# Interface mutations in a minibinder against flavodoxin

The starting design was a 64-residue minibinder modelled with two helices lying against a flavodoxin from Bacillota, at a site made mostly of loops.

Target sequence: MTVGIIYWSGTGNTEQMAGVLEEALKTEGVSVEVHPVSDVTVDQALQFDKLALGCPAMGDEQLEEVEFEPFYEDLKAAIGGDKPVVLFGSYSWNEGQWMEDWTDDARSAGLNLLDDGVACYEAPDDEEKKEALVDLAKLLAK

Starting design: NKFEYYLEKLIIHIFRFYRKMKEFYEELKENGGDNEEILKKARRYMKKFQEYFEFLLKKIEEAQ

A model of the two together, with the target as the first chain:
Amino acid sequence: MTVGIIYWSGTGNTEQMAGVLEEALKTEGVSVEVHPVSDVTVDQALQFDKLALGCPAMGDEQLEEVEFEPFYEDLKAAIGGDKPVVLFGSYSWNEGQWMEDWTDDARSAGLNLLDDGVACYEAPDDEEKKEALVDLAKLLAK
Amino acid sequence: NKFEYYLEKLIIHIFRFYRKMKEFYEELKENGGDNEEILKKARRYMKKFQEYFEFLLKKIEEAQ
Repeated sequence: MTVGIIYWSGTGNTEQMAGVLEEALKTEGVSVEVHPVSDVTVDQALQFDKLALGCPAMGDEQLEEVEFEPFYEDLKAAIGGDKPVVLFGSYSWNEGQWMEDWTDDARSAGLNLLDDGVACYEAPDDEEKKEALVDLAKLLAK
Repeated sequence: NKFEYYLEKLIIHIFRFYRKMKEFYEELKENGGDNEEILKKARRYMKKFQEYFEFLLKKIEEAQ
């Protein structure tokens, strides 16, 4: 079983979240690959048994719209309801509202979300923030 | 074409920045004196704006 972690990151905060999730999955004995969204196609993403999708809050509380959003829209059209998915990302100036909206959108599109998306203020630099990502890794490992 | 697409995204990004700065201005007016957290959020937004601005410029250069 292989988990694909696919993300976009500007300042590196979401990339750090991907790294914490990667290490947590390795600790659970799970095979994992980490890819920036620019390095993967939807067809390649669909080869993973489970997906973790990462994108930070952008200017209008939306997903990054040049690389991540086009990938995500195509993924929604192709993925179906069976493949387990988790969502994660960082924010710097709001209360995490984009992640609630993203979670709602993914569920409405029929994605198999294992839990609400994990939003992290800035970097995952304390144990509480890291524990949320470890919990996502445990869900993906089941 | 990709060049025009990225130019449009750049202009939209600049417009979003203006709109967000106006929101920070209104919040500062309403707060009345304890502005440290509002200014901290504004500085973080500016940093992210600059980084994404440079990201879009790079895409424009690559698309010519």

Helix 1 of the binder ran along target D60, E65 and V66, with its R16 and R19 forming salt bridges to the acidic side chains. Helix 2 set Y45 against target W93, and Y52 and F55 against target W8. On either side of these aromatic residues, binder R44 and K59 paired with target E122 and E67, respectively.

Every structure and every effect on binding described here was computed by a predictive model, and none was measured. Each variant was compared with the reference, meaning the best design up to that point.

## Y6L

Binder Y6, in helix 1, rested against target V66 and was mutated to leucine. The mutation was predicted to be advantageous, and the variant became the reference. L6 kept the contact with V66. A compact aliphatic side chain may have suited the valine better than a large ring with a polar tip, although the contacts alone did not explain the gain.

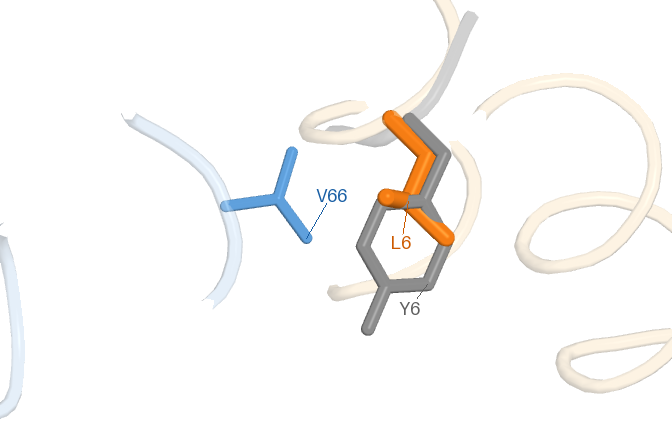
Y6L beside target V66, with the old side chain in gray, the new one in orange and the target in blue. Dashes in these pictures mark polar contacts in a single prediction; the text counts only contacts that most of the models share.

## Y45F

In helix 2, binder Y45 lay against target G59 and W93, and mutation to phenylalanine removed only its hydroxyl. Computed binding went down sharply, so tyrosine stayed. The variant could not be placed reliably on the target. This suggested a role for the hydroxyl, even though it made no hydrogen bond to the target in the reference.

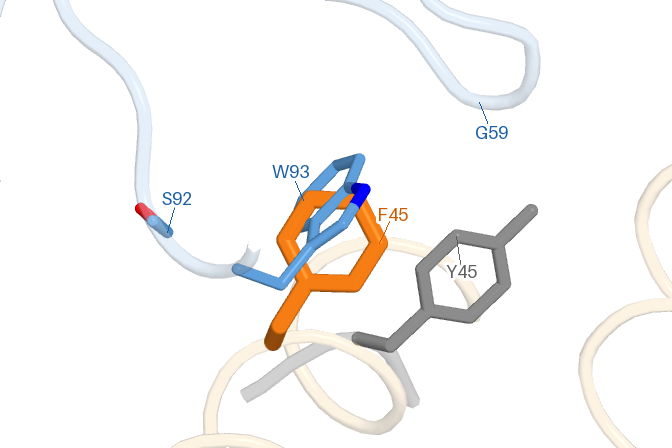
Y45F overlaid on the reference pose, with target G59, S92 and W93.

## Y52K

Lysine replaced binder Y52, a helix 2 residue that nestled against target W8, M58 and E64 and hydrogen-bonded to E64. The variant was predicted to bind far worse and was set aside. No dependable bound arrangement emerged. Lysine could in principle pair with E64, but its flexible chain was probably a poor substitute for a ring against tryptophan and methionine.

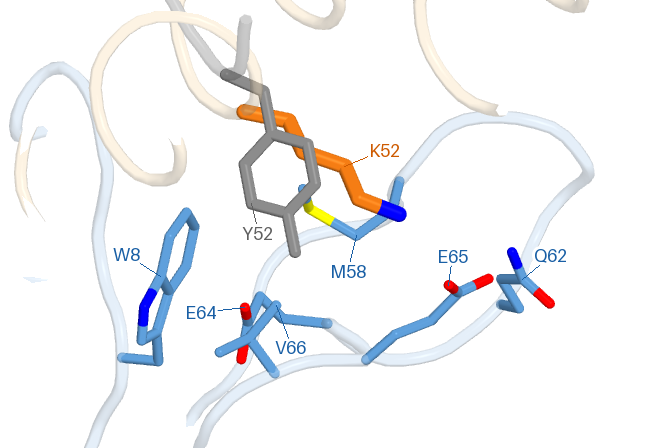
Y52K among target W8, M58, E64 and neighbouring residues.

## K48E

Binder K48, in helix 2, touched target T11 and W93 and formed a hydrogen bond to T11. Mutation to glutamate reversed its charge. This was predicted to be helpful, and K48E joined Y6L in the reference.

E48 gave up T11 and hydrogen-bonded to target S92 and W93 while still lying against the tryptophan. Elsewhere, binder K20 gained contact with W93, and binder Y45 lost contact with target G59. The serine hydroxyl and indole NH can both donate hydrogen bonds, which may explain why a carboxylate suited this spot on an otherwise acidic surface.

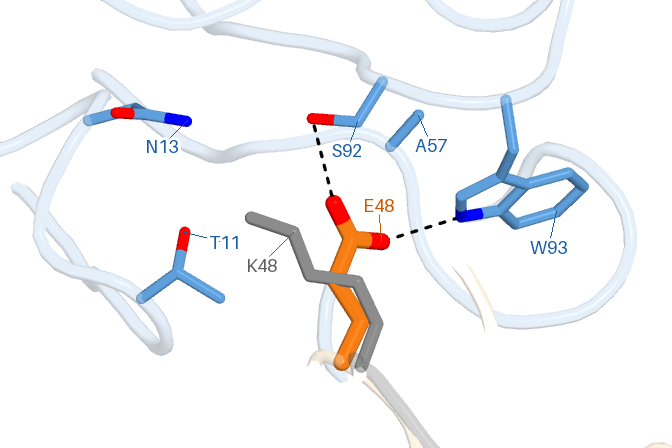
K48E with target T11, N13, A57, S92 and W93.

## E51D

Binder E51, which leaned on target T11 from helix 2, was shortened to aspartate. The mutation was predicted to be tolerated but offered no clear gain, and it was not adopted. D51 still reached T11, while binder R44 lost its packing against target E122. The length of the acidic side chain appeared to matter little here.

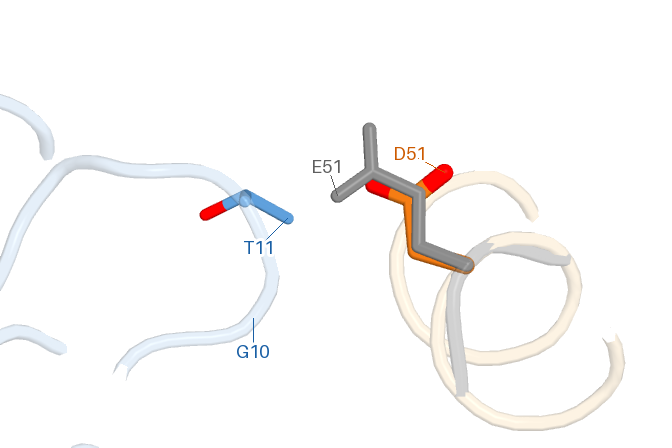
E51D next to target G10 and T11.

## Y45F with E48 present

Phenylalanine was again substituted for binder Y45, whose only target partner in the current reference was W93. The variant was predicted to bind worse and was not kept. This time it held a defined pose, with F45 against W93. The unchanged contact did not account for the loss, but the two backgrounds together implied that the hydroxyl contributed something.

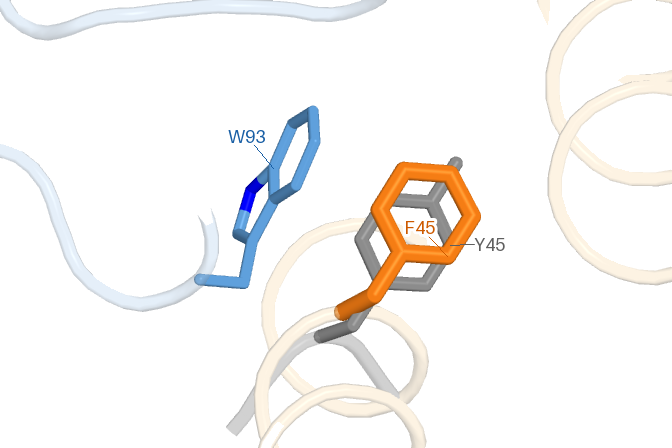
Y45F alongside target W93.

## F55Y

Binder F55, in helix 2, sat against target W8, V66 and E67. Mutation to tyrosine added a hydroxyl to its ring. Computed binding went down, and the reference retained phenylalanine. Y55 stayed against W8 and V66 but exchanged its packing on E67 for a hydrogen bond. That bond may not have repaid the cost of drawing the hydroxyl and carboxylate away from water.

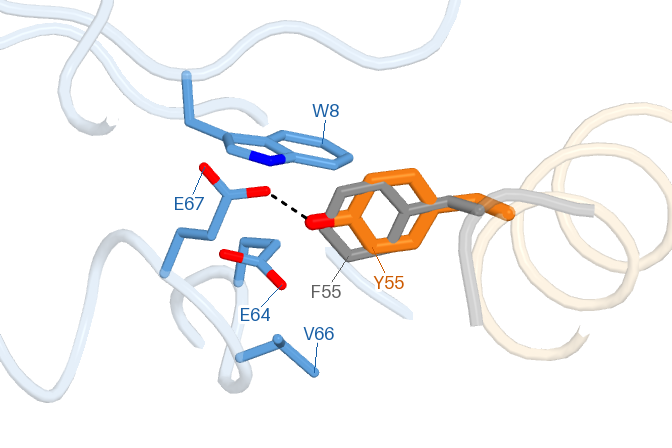
F55Y with target W8, E64, V66 and E67.

## Y45I

The ring of binder Y45, which contacted target W93, was exchanged for the branched side chain of isoleucine. The mutation was predicted to be severely damaging and was dropped. The binder's position became too uncertain for contacts to be assigned. Taken with the phenylalanine variants, this suggested that hydrophobicity was not enough and that both the ring and its hydroxyl mattered.

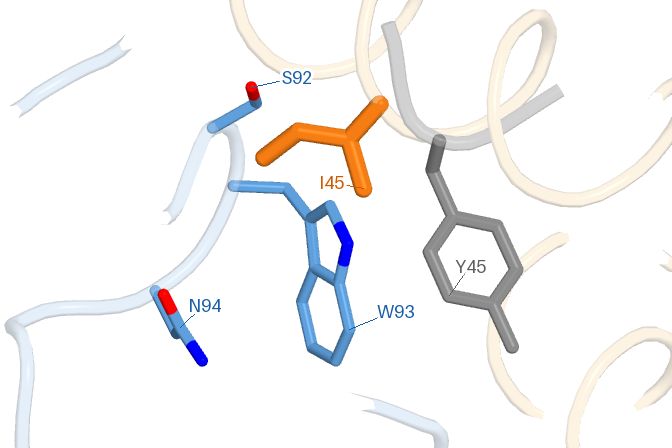
Y45I superimposed on the reference pose, near target S92, W93 and N94.

## Y52S

Serine offered a hydroxyl on a much shorter side chain in place of binder Y52, which contacted target W8 and M58 and hydrogen-bonded to E64. Computed binding fell steeply, leaving the reference unchanged. The modelled complex was unreliable. Serine was presumably too small to fill the tyrosine's space or carry its hydroxyl as far as E64.

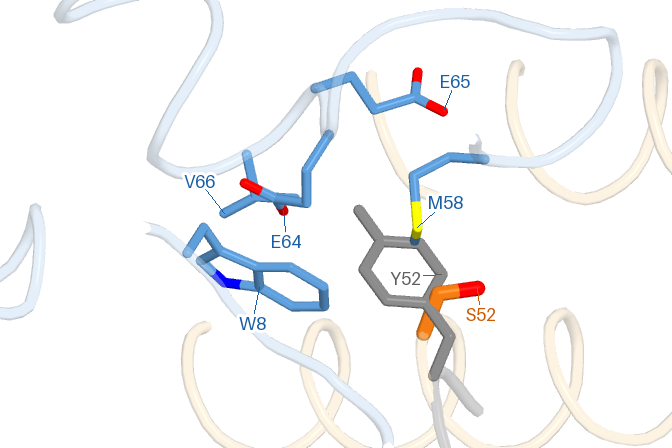
Y52S with target W8, M58, E64, E65 and V66.

## Y52F

The complementary mutation at binder Y52 kept the ring that met target W8 and M58 and removed the hydroxyl that bonded to E64. It was predicted to be very harmful, and tyrosine remained. As with lysine and serine, no trustworthy pose was found. The likeliest reading was that this position needed ring packing and a well-placed hydrogen bond together.

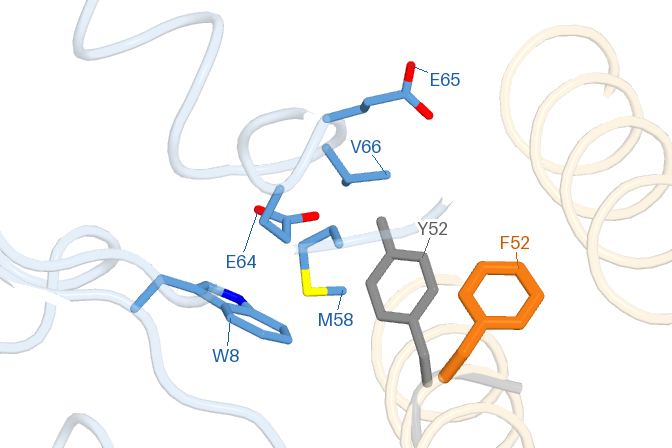
Y52F laid over the reference pose, with target W8, M58, E64, E65 and V66.

## F55H

Histidine introduced a smaller, more polar ring at binder F55, the neighbour of target W8, V66 and E67. This variant was predicted to bind worse and was discarded. H55 kept the W8 contact and hydrogen-bonded to E67, but no longer packed against V66 or E67. Since tyrosine had also gained a bond to E67 and fared worse, nonpolar packing seemed the more valuable interaction here.

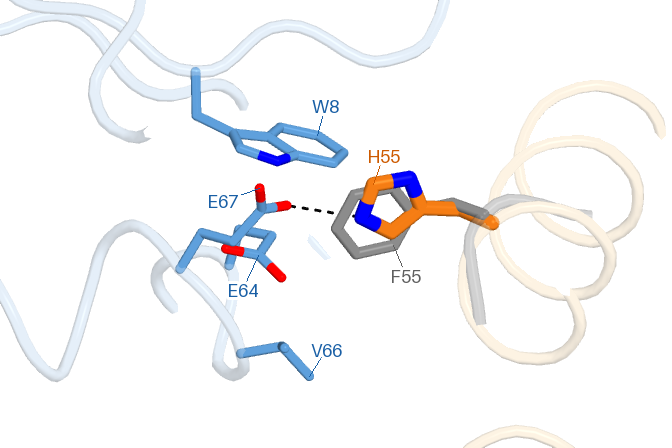
F55H beside target W8, E64, V66 and E67.

## R16K

Binder R16, in helix 1, lay against target D60 and formed salt bridges with D60 and E65. It was mutated to lysine, preserving the positive charge. The change was predicted to be harmless, though with no advantage it was not carried forward.

K16 lost the salt bridges and only grazed target Q62. Binder Y5 also lost its hydrogen bond to the target E65 backbone, binder R19 its salt bridge to target D60, and binder E48 its bond to target S92. In return, E48 bonded to the target G59 backbone and binder K47 met target T11. The new contacts may have compensated, or the lost ones may have been worth little.

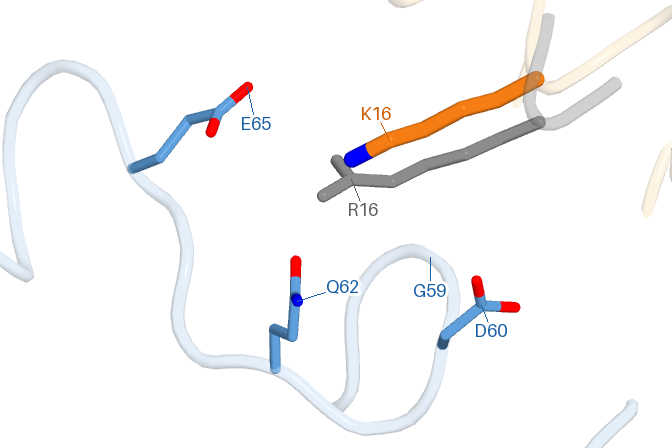
R16K with target G59, D60, Q62 and E65.

## K59W

Near the end of helix 2, binder K59 formed a salt bridge with target E67 and was replaced by tryptophan. A large drop in computed binding followed, so lysine was retained. The variant had no well-defined placement on the target. Loss of the charge pair, the bulk of the indole, or both could have been responsible.

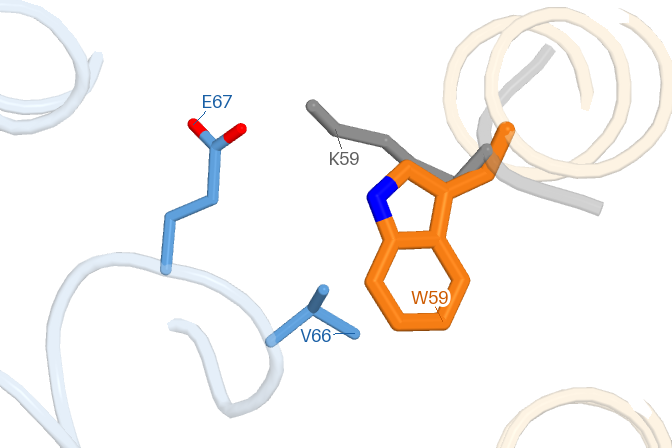
K59W overlaid on the reference pose, by target V66 and E67.

## L6F

Binder L6, in contact with target V66, was mutated to phenylalanine. Computed binding stayed about level, and the reference kept leucine. F6 rested on the same valine. A ring was therefore acceptable here, suggesting that the original tyrosine had been held back more by its hydroxyl than by its size, although that comparison came from a different background.

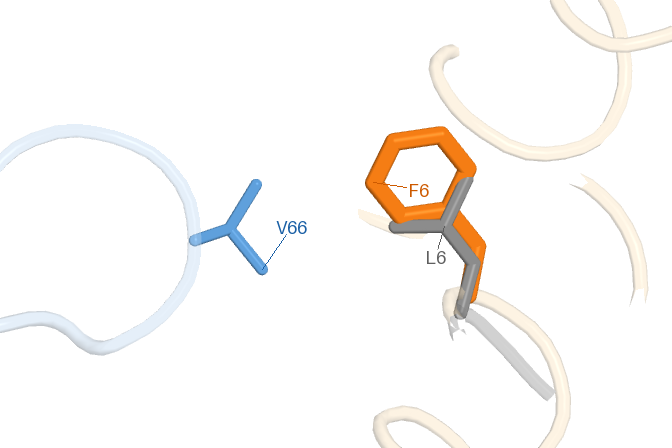
L6F against target V66.

## R44K

Lysine was substituted for binder R44 in helix 2. The arginine had packed against target S92, Y121 and E122, with a hydrogen bond to Y121 and a salt bridge to E122. The variant was predicted to bind better and became the reference. K44 preserved the hydrogen bond and salt bridge but packed only against S92. The contacts gave no clear reason for the gain, though the slimmer side chain may have fitted more easily.

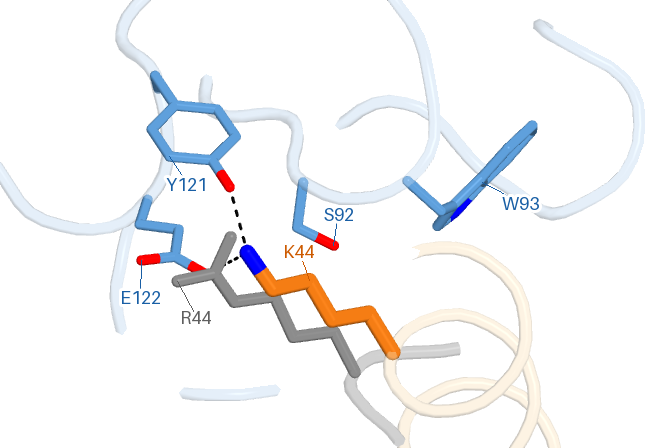
R44K among target S92, W93, Y121 and E122.

## E51V

Binder E51, still resting on target T11, was mutated to valine, which removed its charge. Computed binding went up, and the mutation was kept. V51 touched target G10 as well as T11, and binder K41 gained contact with target W93. Because aspartate had made little difference, the benefit probably came from placing a nonpolar, branched group against this loop rather than from shortening alone.

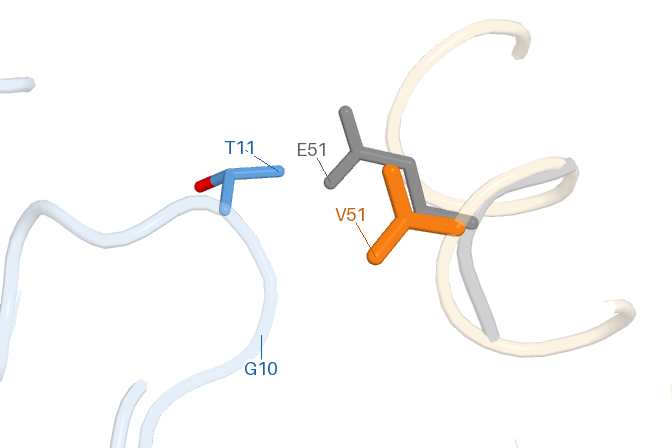
E51V beside target G10 and T11.

## Y6L/R44K/K48E/E51V

The best design combined Y6L/R44K/K48E/E51V and was predicted to bind far better than the starting design, with a confidently modelled interface. In this complex, binder Y45 touched target G59 again and hydrogen-bonded to its backbone, a possible explanation for the earlier sensitivity to losing the hydroxyl. Binder K41 also formed a salt bridge with target E95.

Final sequence: NKFEYLLEKLIIHIFRFYRKMKEFYEELKENGGDNEEILKKARKYMKEFQVYFEFLLKKIEEAQ

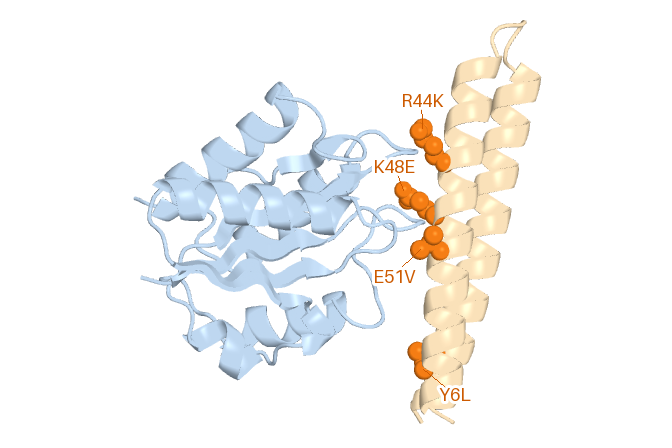
The whole final complex, with the target in pale blue, the binder in pale orange and the Y6L/R44K/K48E/E51V side chains as orange spheres.

## What the target wanted from a binder

The predictions favored an interface carried by the aromatic residues of binder helix 2. Position 52 needed tyrosine, packed against target W8 and M58 and bonded to E64, and position 45 needed tyrosine beside target G59 and W93. Even phenylalanine fell short at both. Position 55 did best with phenylalanine against target W8 and V66.

Around this core, the predictions favored glutamate at binder position 48 for hydrogen bonds to target S92 and W93, valine at 51 against target G10 and T11, and leucine or phenylalanine at 6 against target V66. Lysines at binder positions 44 and 59 suited target E122 and E67, while position 16 accepted either arginine or lysine. The changes to avoid, by these predictions, were removing the ring or hydroxyl of either core tyrosine, trading packing at 55 for a hydrogen bond, and replacing the lysine at 59 with a bulky aromatic residue.